# Editing a minibinder against a DUF3833 family protein

The binder covers a patch of strands and loops on a DUF3833 family protein from Alphaproteobacteria. On this surface, hydrophobic side chains lie beside lysines, which offer both a greasy stem and a charged tip.

Target sequence: MNRLYFAILPLALMASQATAAPLTDPLRFWVGRTETVSTIKVMMKKAFKTRSTGRGEIKPDGTLELVQRVEDEGQAPRERRWRIRKAGPNRFVGTMNEAKGPVVIEEVGGRYRFRFKMDGNLSVEQWITPQPGGKSGRSLLTIKKLGLTVAKSEGTIRKLD

The 68-residue minibinder meets the patch with two helices and the long loop between them.

Starting sequence: NFEDLTPEQQQDYRNLKRAYAEIVREAAEARARGETRPTMRNPFAFMTEEELREIYEQLKAEFEAKLQ

Backbone model:
């Protein structure tokens, strides 16, 4: 019988406290090739891994276009597409094909907070913390349904150059 | 009693019931589509009846903890 785990891992909290300087040009982190590997915990299910590889490009108007190939275990690959532009000193906005409404990103204390909604009354909050060296980031993501936490994820984003 | 709850607690209770009903419906829809694993887009795929019951109990426990 599968056991339900909703507890936030202490390591995830320690990772969110890591010292990080804000990126000088955050959209350029995604330019070229990147890889994200994450462990996802959905309520009653065993944790599982997901992997995505992305190719990003900044367009002449400054917009980041990022296309990710998403590979969940046992599922056909799918494409996730982002368009993100700067909208203020500490703010970015844009779209993602799986999002309902806008994607809003804010820089807070050297970390980047993504917020967006998805179908099924799901809201996503993702924190990305740049790591020293500027070639990787730690990701902590929470999904809520009508205010109730139904999934959590933690992962690592790496530039592949 | 529901009527003894504050307006905020009443809304939390309605959200619990709605969230559970939506989870049950989404699990049934995912099963009808033949999905065999949960994903970020579809987190409730492949739920058993026992797992759905355990989800309800956890949601209820979280709600009751907030009444303290």
């Amino acid at each position: 019988m599968n056991r339900l785990y909703f507890a936030i891992l202490p390591l995830a909290l320690m990772a969110s406290q890591a010292t990080a300087a804000p990126l000088t040009d955050p959209l350029r982190f995604w330019v070229g090739r990147t890889e994200t590997v994450s462990t996802i915990k959905v309520m009653m299910k065993k944790a599982f891994k997901t992997r995505s590889t992305g190719r990003g490009e900044i367009k002449p108007d400054g917009t980041l276009e990022l296309v990710q190939r998403v590979e969940d275990e046992g599922q056909a690959p799918r494409e996730r597409r982002w368009r993100i532009r700067k909208a203020g000193p500490n703010r970015f906005v844009g779209t993602m094909n799986e999002a309902k409404g806008p994607v809003v990103i804010e820089e807070v204390g050297g970390r980047y907070r993504f917020r967006f909604k998805m179908d099924g009354n799901l809201s996503v909050e993702q924190w990305i913390t740049p790591q020293p060296g500027g070639k990787s980031g730690r990701s902590l993501l929470t999904i809520k349904k009508l205010g109730l936490t139904v999934a959590k994820s933690e992962g690592t984003i790496r530039k592949l150059d | 009693n529901f009527e003894d709850l504050t307006p905020e607690q009443q809304q939390d209770y309605r959200n619990l019931k709605r969230a559970y009903a939506e989870i049950v419906r989404e699990a049934a829809e995912a099963r009808a589509r033949g999905e065999t694993r949960p994903t970020m887009r579809n987190p409730f795929a492949f739920m058993t009846e026992e797992e759905l019951r355990e989800i309800y109990e956890q949601l209820k426990a979280e709600f009751e903890a907030k009444l303290q």

All structures and outcomes here are computed, so each verdict reflects a predicted interface score and no measured affinity. Each design makes one edit to the parent sequence, meaning the best sequence so far, and replaces it only if it scores better.

## F46G

Binder loop residue Phe46, whose backbone hydrogen-bonds to target Lys45, becomes glycine. The design is predicted to bind better, and F46G is carried forward. The hydrogen bond survives, since it needs no side chain at position 46. The contacts do not explain the gain, though glycine may let the loop settle more comfortably.

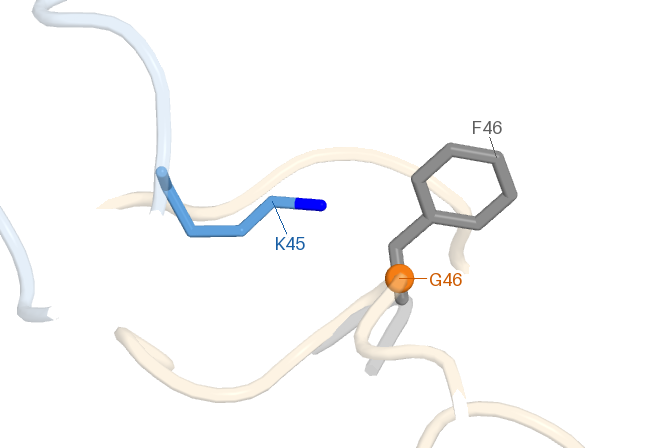
F46G beside target Lys45, with the old side chain in gray, the new residue in orange and the target in blue. These views use one predicted model apiece and draw its polar contacts as dashes; some don't hold up in repeat predictions, and the text doesn't count them.

## R37K

Lysine replaces binder loop residue Arg37, which in the parent sequence only grazes target Glu73, Gly74 and Gln75. Predicted affinity is essentially unchanged, so arginine stays. Lys37 brushes the latter two, suggesting that either long, positive side chain serves at this loose contact.

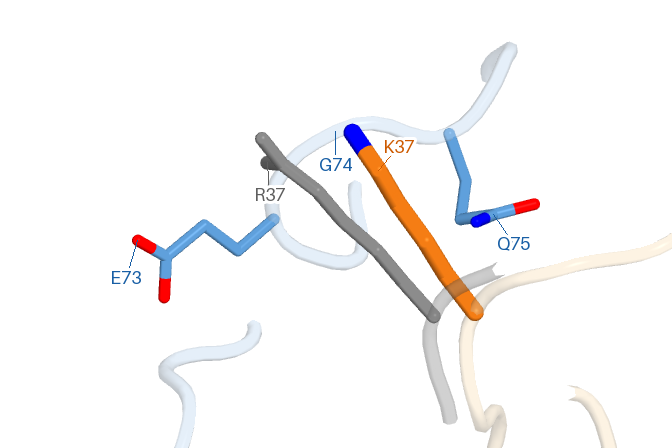
R37K near target Glu73, Gly74 and Gln75.

## R37P

The same lightly engaged Arg37 now becomes proline. This design is inferior by the score. No reliable bound arrangement emerges, so its contacts cannot be read. Proline restricts the backbone and may distort a loop shape that arginine and lysine both allow.

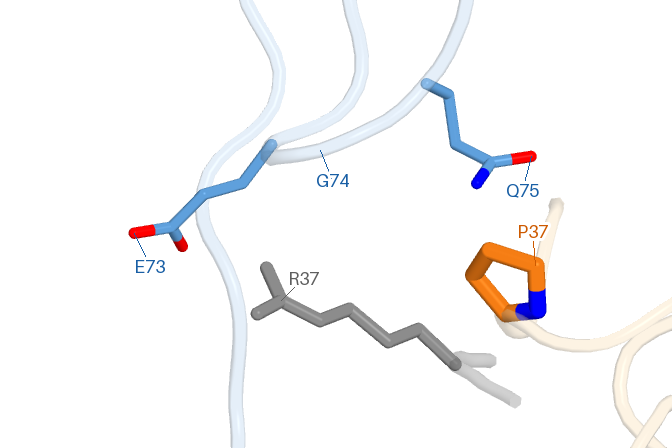
R37P with target Glu73, Gly74 and Gln75.

## P43L

Pro43, in the binder loop, rests against target Val42 and is changed to leucine. Predicted affinity increases sharply, and P43L joins the parent sequence. Leu43 reaches both Val42 and Ile143 on the target strands. Farther away, binder Glu62 gains contact with target Leu148 and hydrogen bonds to Thr149. Leucine probably fills this hydrophobic patch more fully, and freeing the backbone may also help.

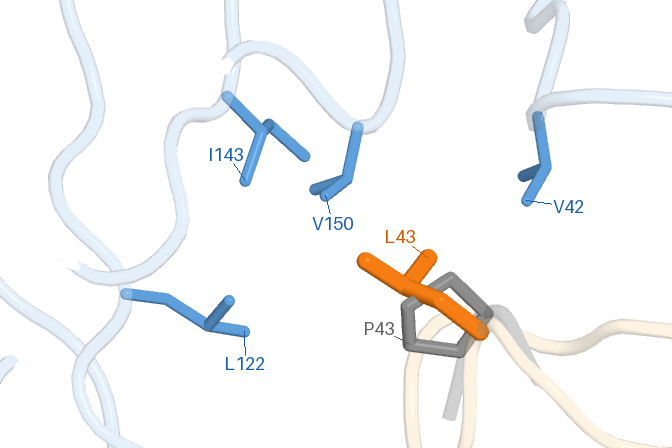
P43L among target Val42, Leu122, Ile143 and Val150.

## E54G

Glu54, on the binder's second helix, lies against target Met44 and is cut back to glycine. The score is about level, and the edit is set aside. Gly54 hardly reaches the methionine, and binder Glu62 loses its new contacts. Meanwhile, binder Arg41 meets target Glu98 and binder Leu43 meets target Leu122, so gains may offset losses.

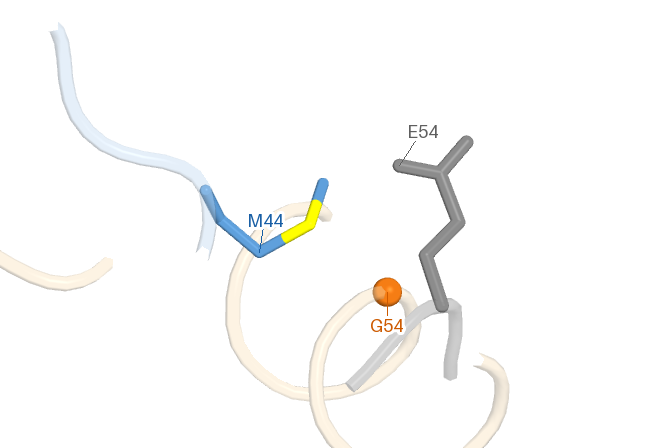
E54G beside target Met44.

## E51K

Binder Glu51, also on the second helix, leans on target Lys45 and forms a salt bridge with it. Reversing its charge with lysine is expected to reduce affinity. Lys51 finds no lasting partner, and binder Met47 and Gln58 lose contact with target Lys45 and Met43, respectively. The likely cause is that attraction has become repulsion.

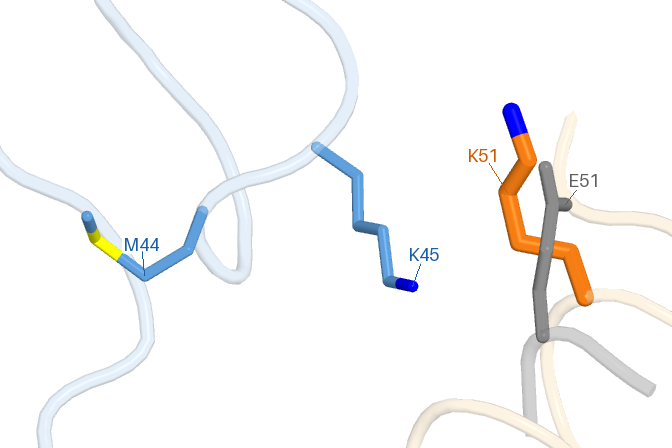
E51K near target Met44 and Lys45.

## E54D

Binder Glu54, still against target Met44, is shortened to aspartate. Predicted affinity holds steady, and glutamate remains. Asp54 instead contacts target Lys45 and makes a salt bridge. Since glycine also scores about the same, this side chain seems to contribute little.

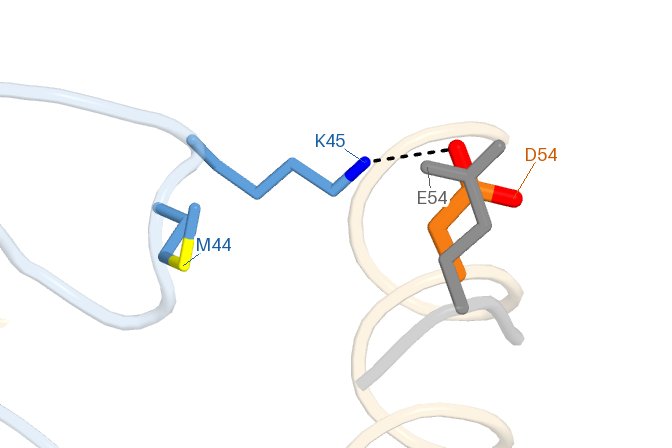
E54D with target Met44 and Lys45.

## M47D

Binder loop residue Met47 lies along target Lys45 and becomes aspartate. The design is predicted to bind worse, even though Asp47 keeps that contact and adds a salt bridge. Methionine may cover the lysine's hydrocarbon stem better, and an ion pair does not always repay the cost of stripping water from its charges.

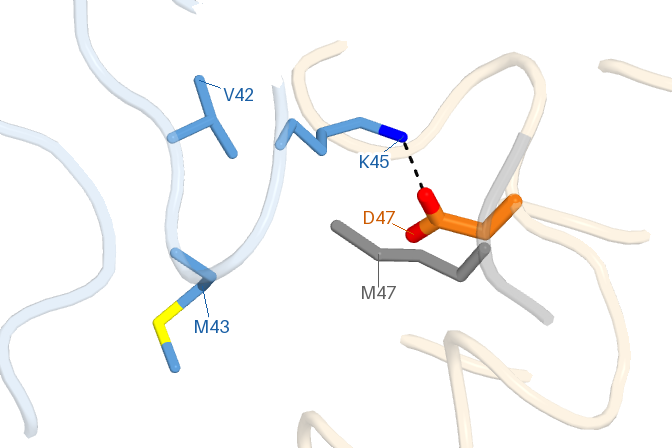
M47D near target Val42, Met43 and Lys45.

## R18Q

On the binder's first helix, Arg18 touches target Leu146 and is exchanged for glutamine. The two versions score alike, so the parent sequence stands. Gln18 touches the same leucine, which suggests that the contact does not depend on a positive charge.

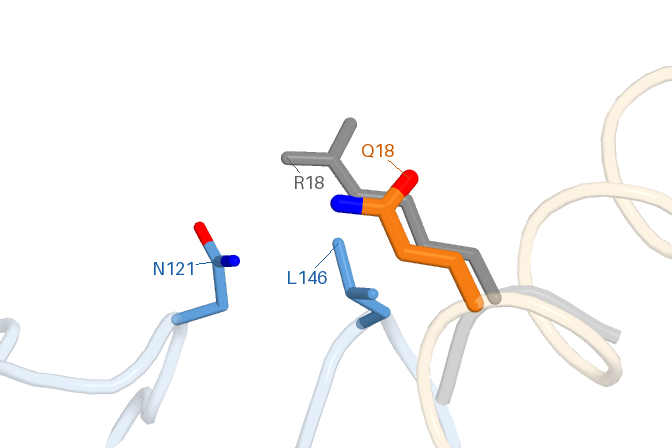
R18Q beside target Asn121 and Leu146.

## Q58E

Gln58, on the binder's second helix, sits against target Met43 and becomes glutamate. The edit is expected to enhance affinity and is carried forward. Glu58 contacts target Met43 and Met44, hydrogen-bonds to the Met44 backbone and forms a salt bridge with Lys45. Binder Ile55 also reaches that lysine. Glutamate probably suits the site because it adds a complementary charge while preserving glutamine's shape.

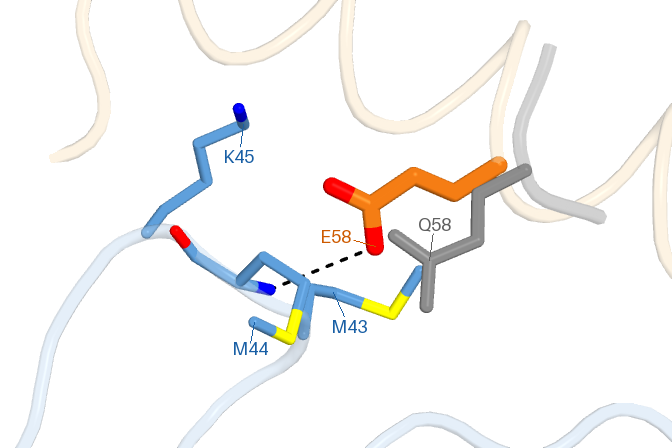
Q58E with target Met43, Met44 and Lys45.

## E62Q

Binder Glu62, farther along that helix, touches target Leu148 and Thr149 and hydrogen-bonds to the threonine's backbone and side chain. Substituting glutamine leaves predicted affinity about the same, and the edit is not kept. Gln62 retains the packing and the backbone bond. The side-chain bond disappears, as does one from binder Lys66 to the target Gly147 backbone, so both appear dispensable.

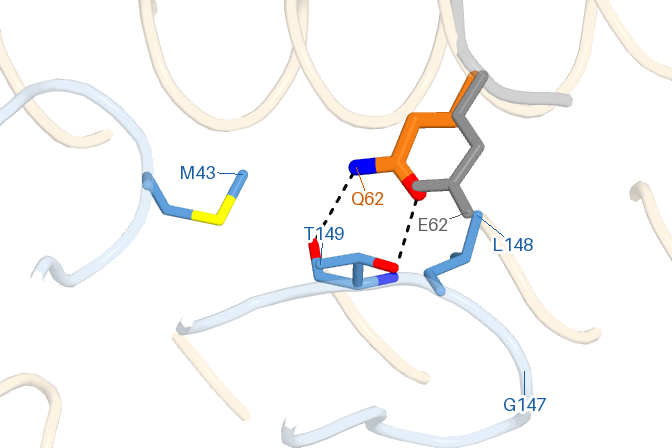
E62Q near target Met43, Gly147, Leu148 and Thr149.

## L16F

Leu16, on the binder's first helix, meets target Leu148 and is enlarged to phenylalanine. The design is comparable by the score, so leucine stays. Phe16 meets the same partner, and its extra bulk apparently finds nothing more to cover.

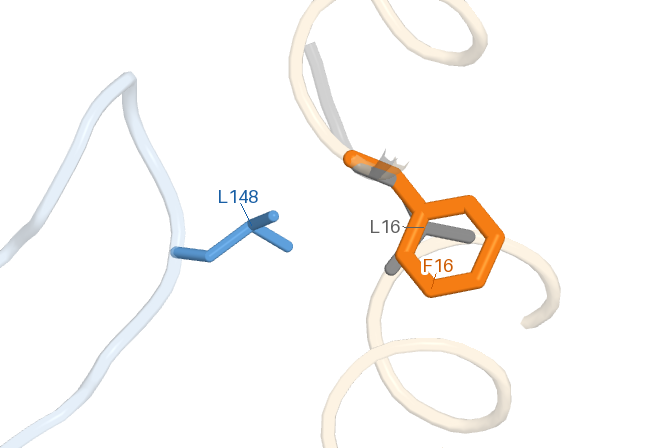
L16F beside target Leu148.

## E22V

Glu22, on the binder's first helix, hydrogen-bonds to target Asn121 and lies against Lys145, forming a salt bridge. With valine in its place, predicted affinity decreases steeply. Val22 touches target Lys145 and Leu146 but makes neither polar interaction. Binder Asn15, Leu16 and Ala19 each lose a contact, although some new ones form. The glutamate probably holds this helix in position in a way that hydrophobic contact alone cannot.

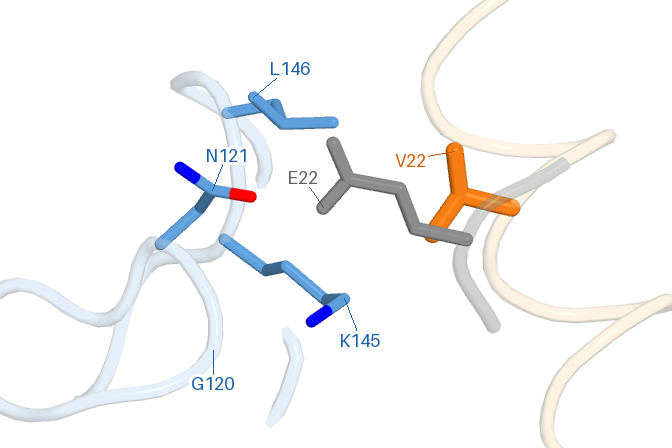
E22V among target Gly120, Asn121, Lys145 and Leu146.

## T39I

Binder loop residue Thr39, which contacts target Gln75, becomes isoleucine. The result is inferior by the score. Ile39 adds contact with target Asp72, but binder Met40 loses its backbone hydrogen bond to that residue and its contact with target Phe48. Binder Pro38 also shifts from target Lys46 to Lys45. The larger side chain may nudge the loop out of place.

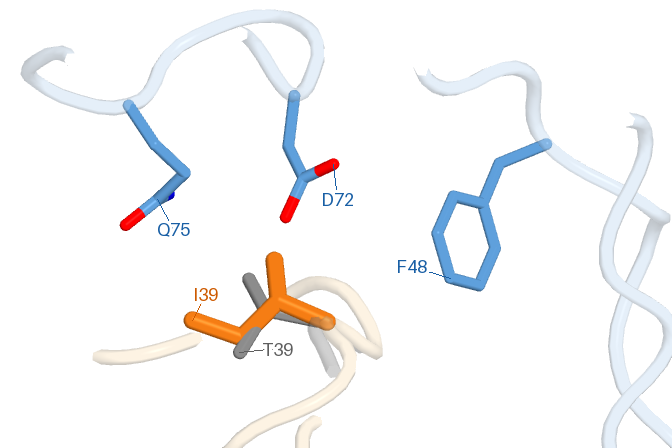
T39I with target Phe48, Asp72 and Gln75.

## E26L

Leucine replaces Glu26, a residue on the binder's first helix that forms a salt bridge with target Lys145. This is expected to reduce affinity. Leu26 only skims the lysine, and binder Pro38 and Met40 change contacts as they do with T39I. Losing the charge pair is the simplest explanation, though the loop changes may contribute.

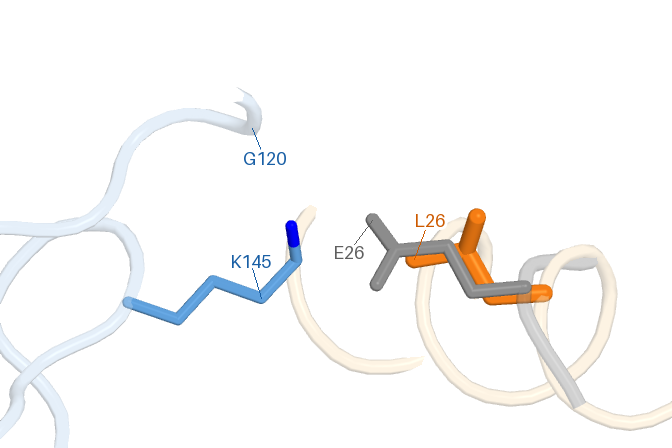
E26L near target Gly120 and Lys145.

## N15V

Asn15, on the binder's first helix, rests on target Leu146 and becomes valine. The design is predicted to bind worse. Val15 keeps that contact, but binder Ala19, Leu43 and Glu62 part from target Lys145, Phe48 and Leu148, respectively. The local contact does not explain the result, though valine's branched shape may alter how the binder sits.

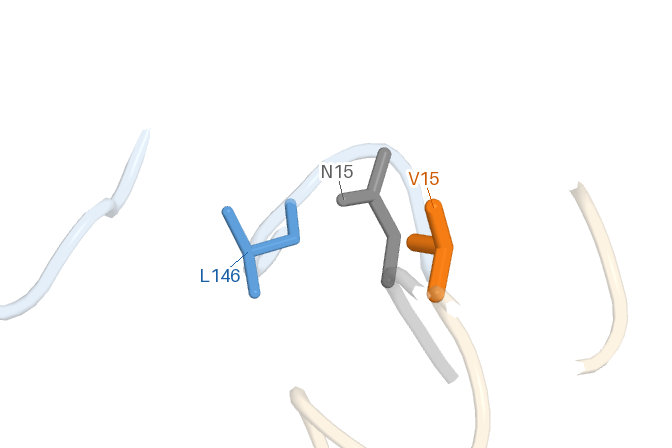
N15V beside target Leu146.

## E62S

Binder Glu62, which touches target Leu148 and hydrogen-bonds to Thr149, is shortened to serine. Predicted affinity decreases. Ser62 makes no stable target contact, and binder Lys66 loses its bond to target Gly147. Glutamine loses that bond too without penalty, so serine's short reach is the likelier cause.

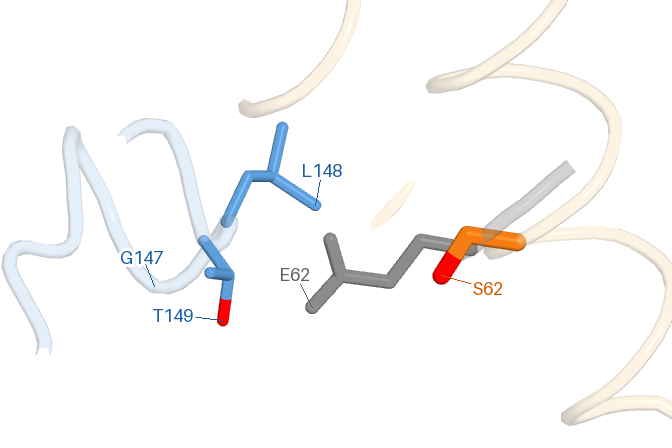
E62S with target Gly147, Leu148 and Thr149.

## The resulting sequence

The best design combines F46G, P43L and Q58E. It is predicted to bind far better than the starting sequence, and its interface is modelled with confidence.

Final sequence: NFEDLTPEQQQDYRNLKRAYAEIVREAAEARARGETRPTMRNLFAGMTEEELREIYEELKAEFEAKLQ

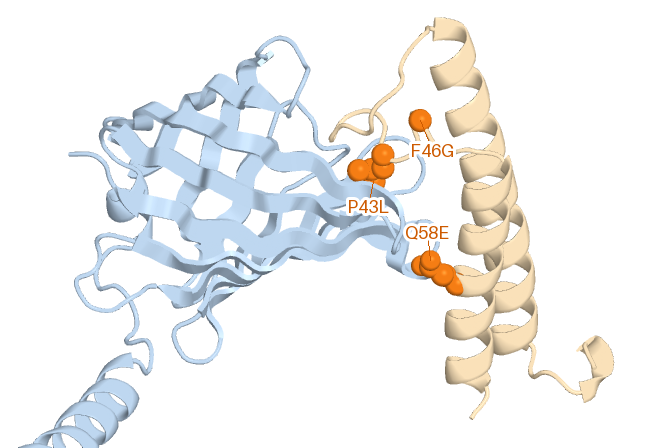
The final complex, with the target in pale blue, the binder in pale orange and the edits F46G, P43L and Q58E as orange spheres.

## What this target wants from a binder

The predictions favor hydrophobic side chains over the target strands. Binder Met40, Leu43 and Phe44 together cover target Val42, Phe48, Ile143 and Val150, with leucine much preferred to proline at 43. In the same binder loop, glycine is favored over phenylalanine at 46, and methionine over aspartate at 47.

They also favor well-placed acids around the target's lysines. Binder Glu22 and Glu26 pair with target Lys145, while in the final model binder Glu58 pairs with target Lys45 and binder Glu51 with target Lys46. Binder position 62 does best with a polar side chain long enough to reach target Thr149, either glutamate or glutamine.

Binder positions 16, 18 and 54 tolerate the substitutions tried. The predictions argue against hydrophobic replacements for the acids at 22 and 26, a positive charge at 51, proline at 37, isoleucine at 39, valine at 15 and serine at 62.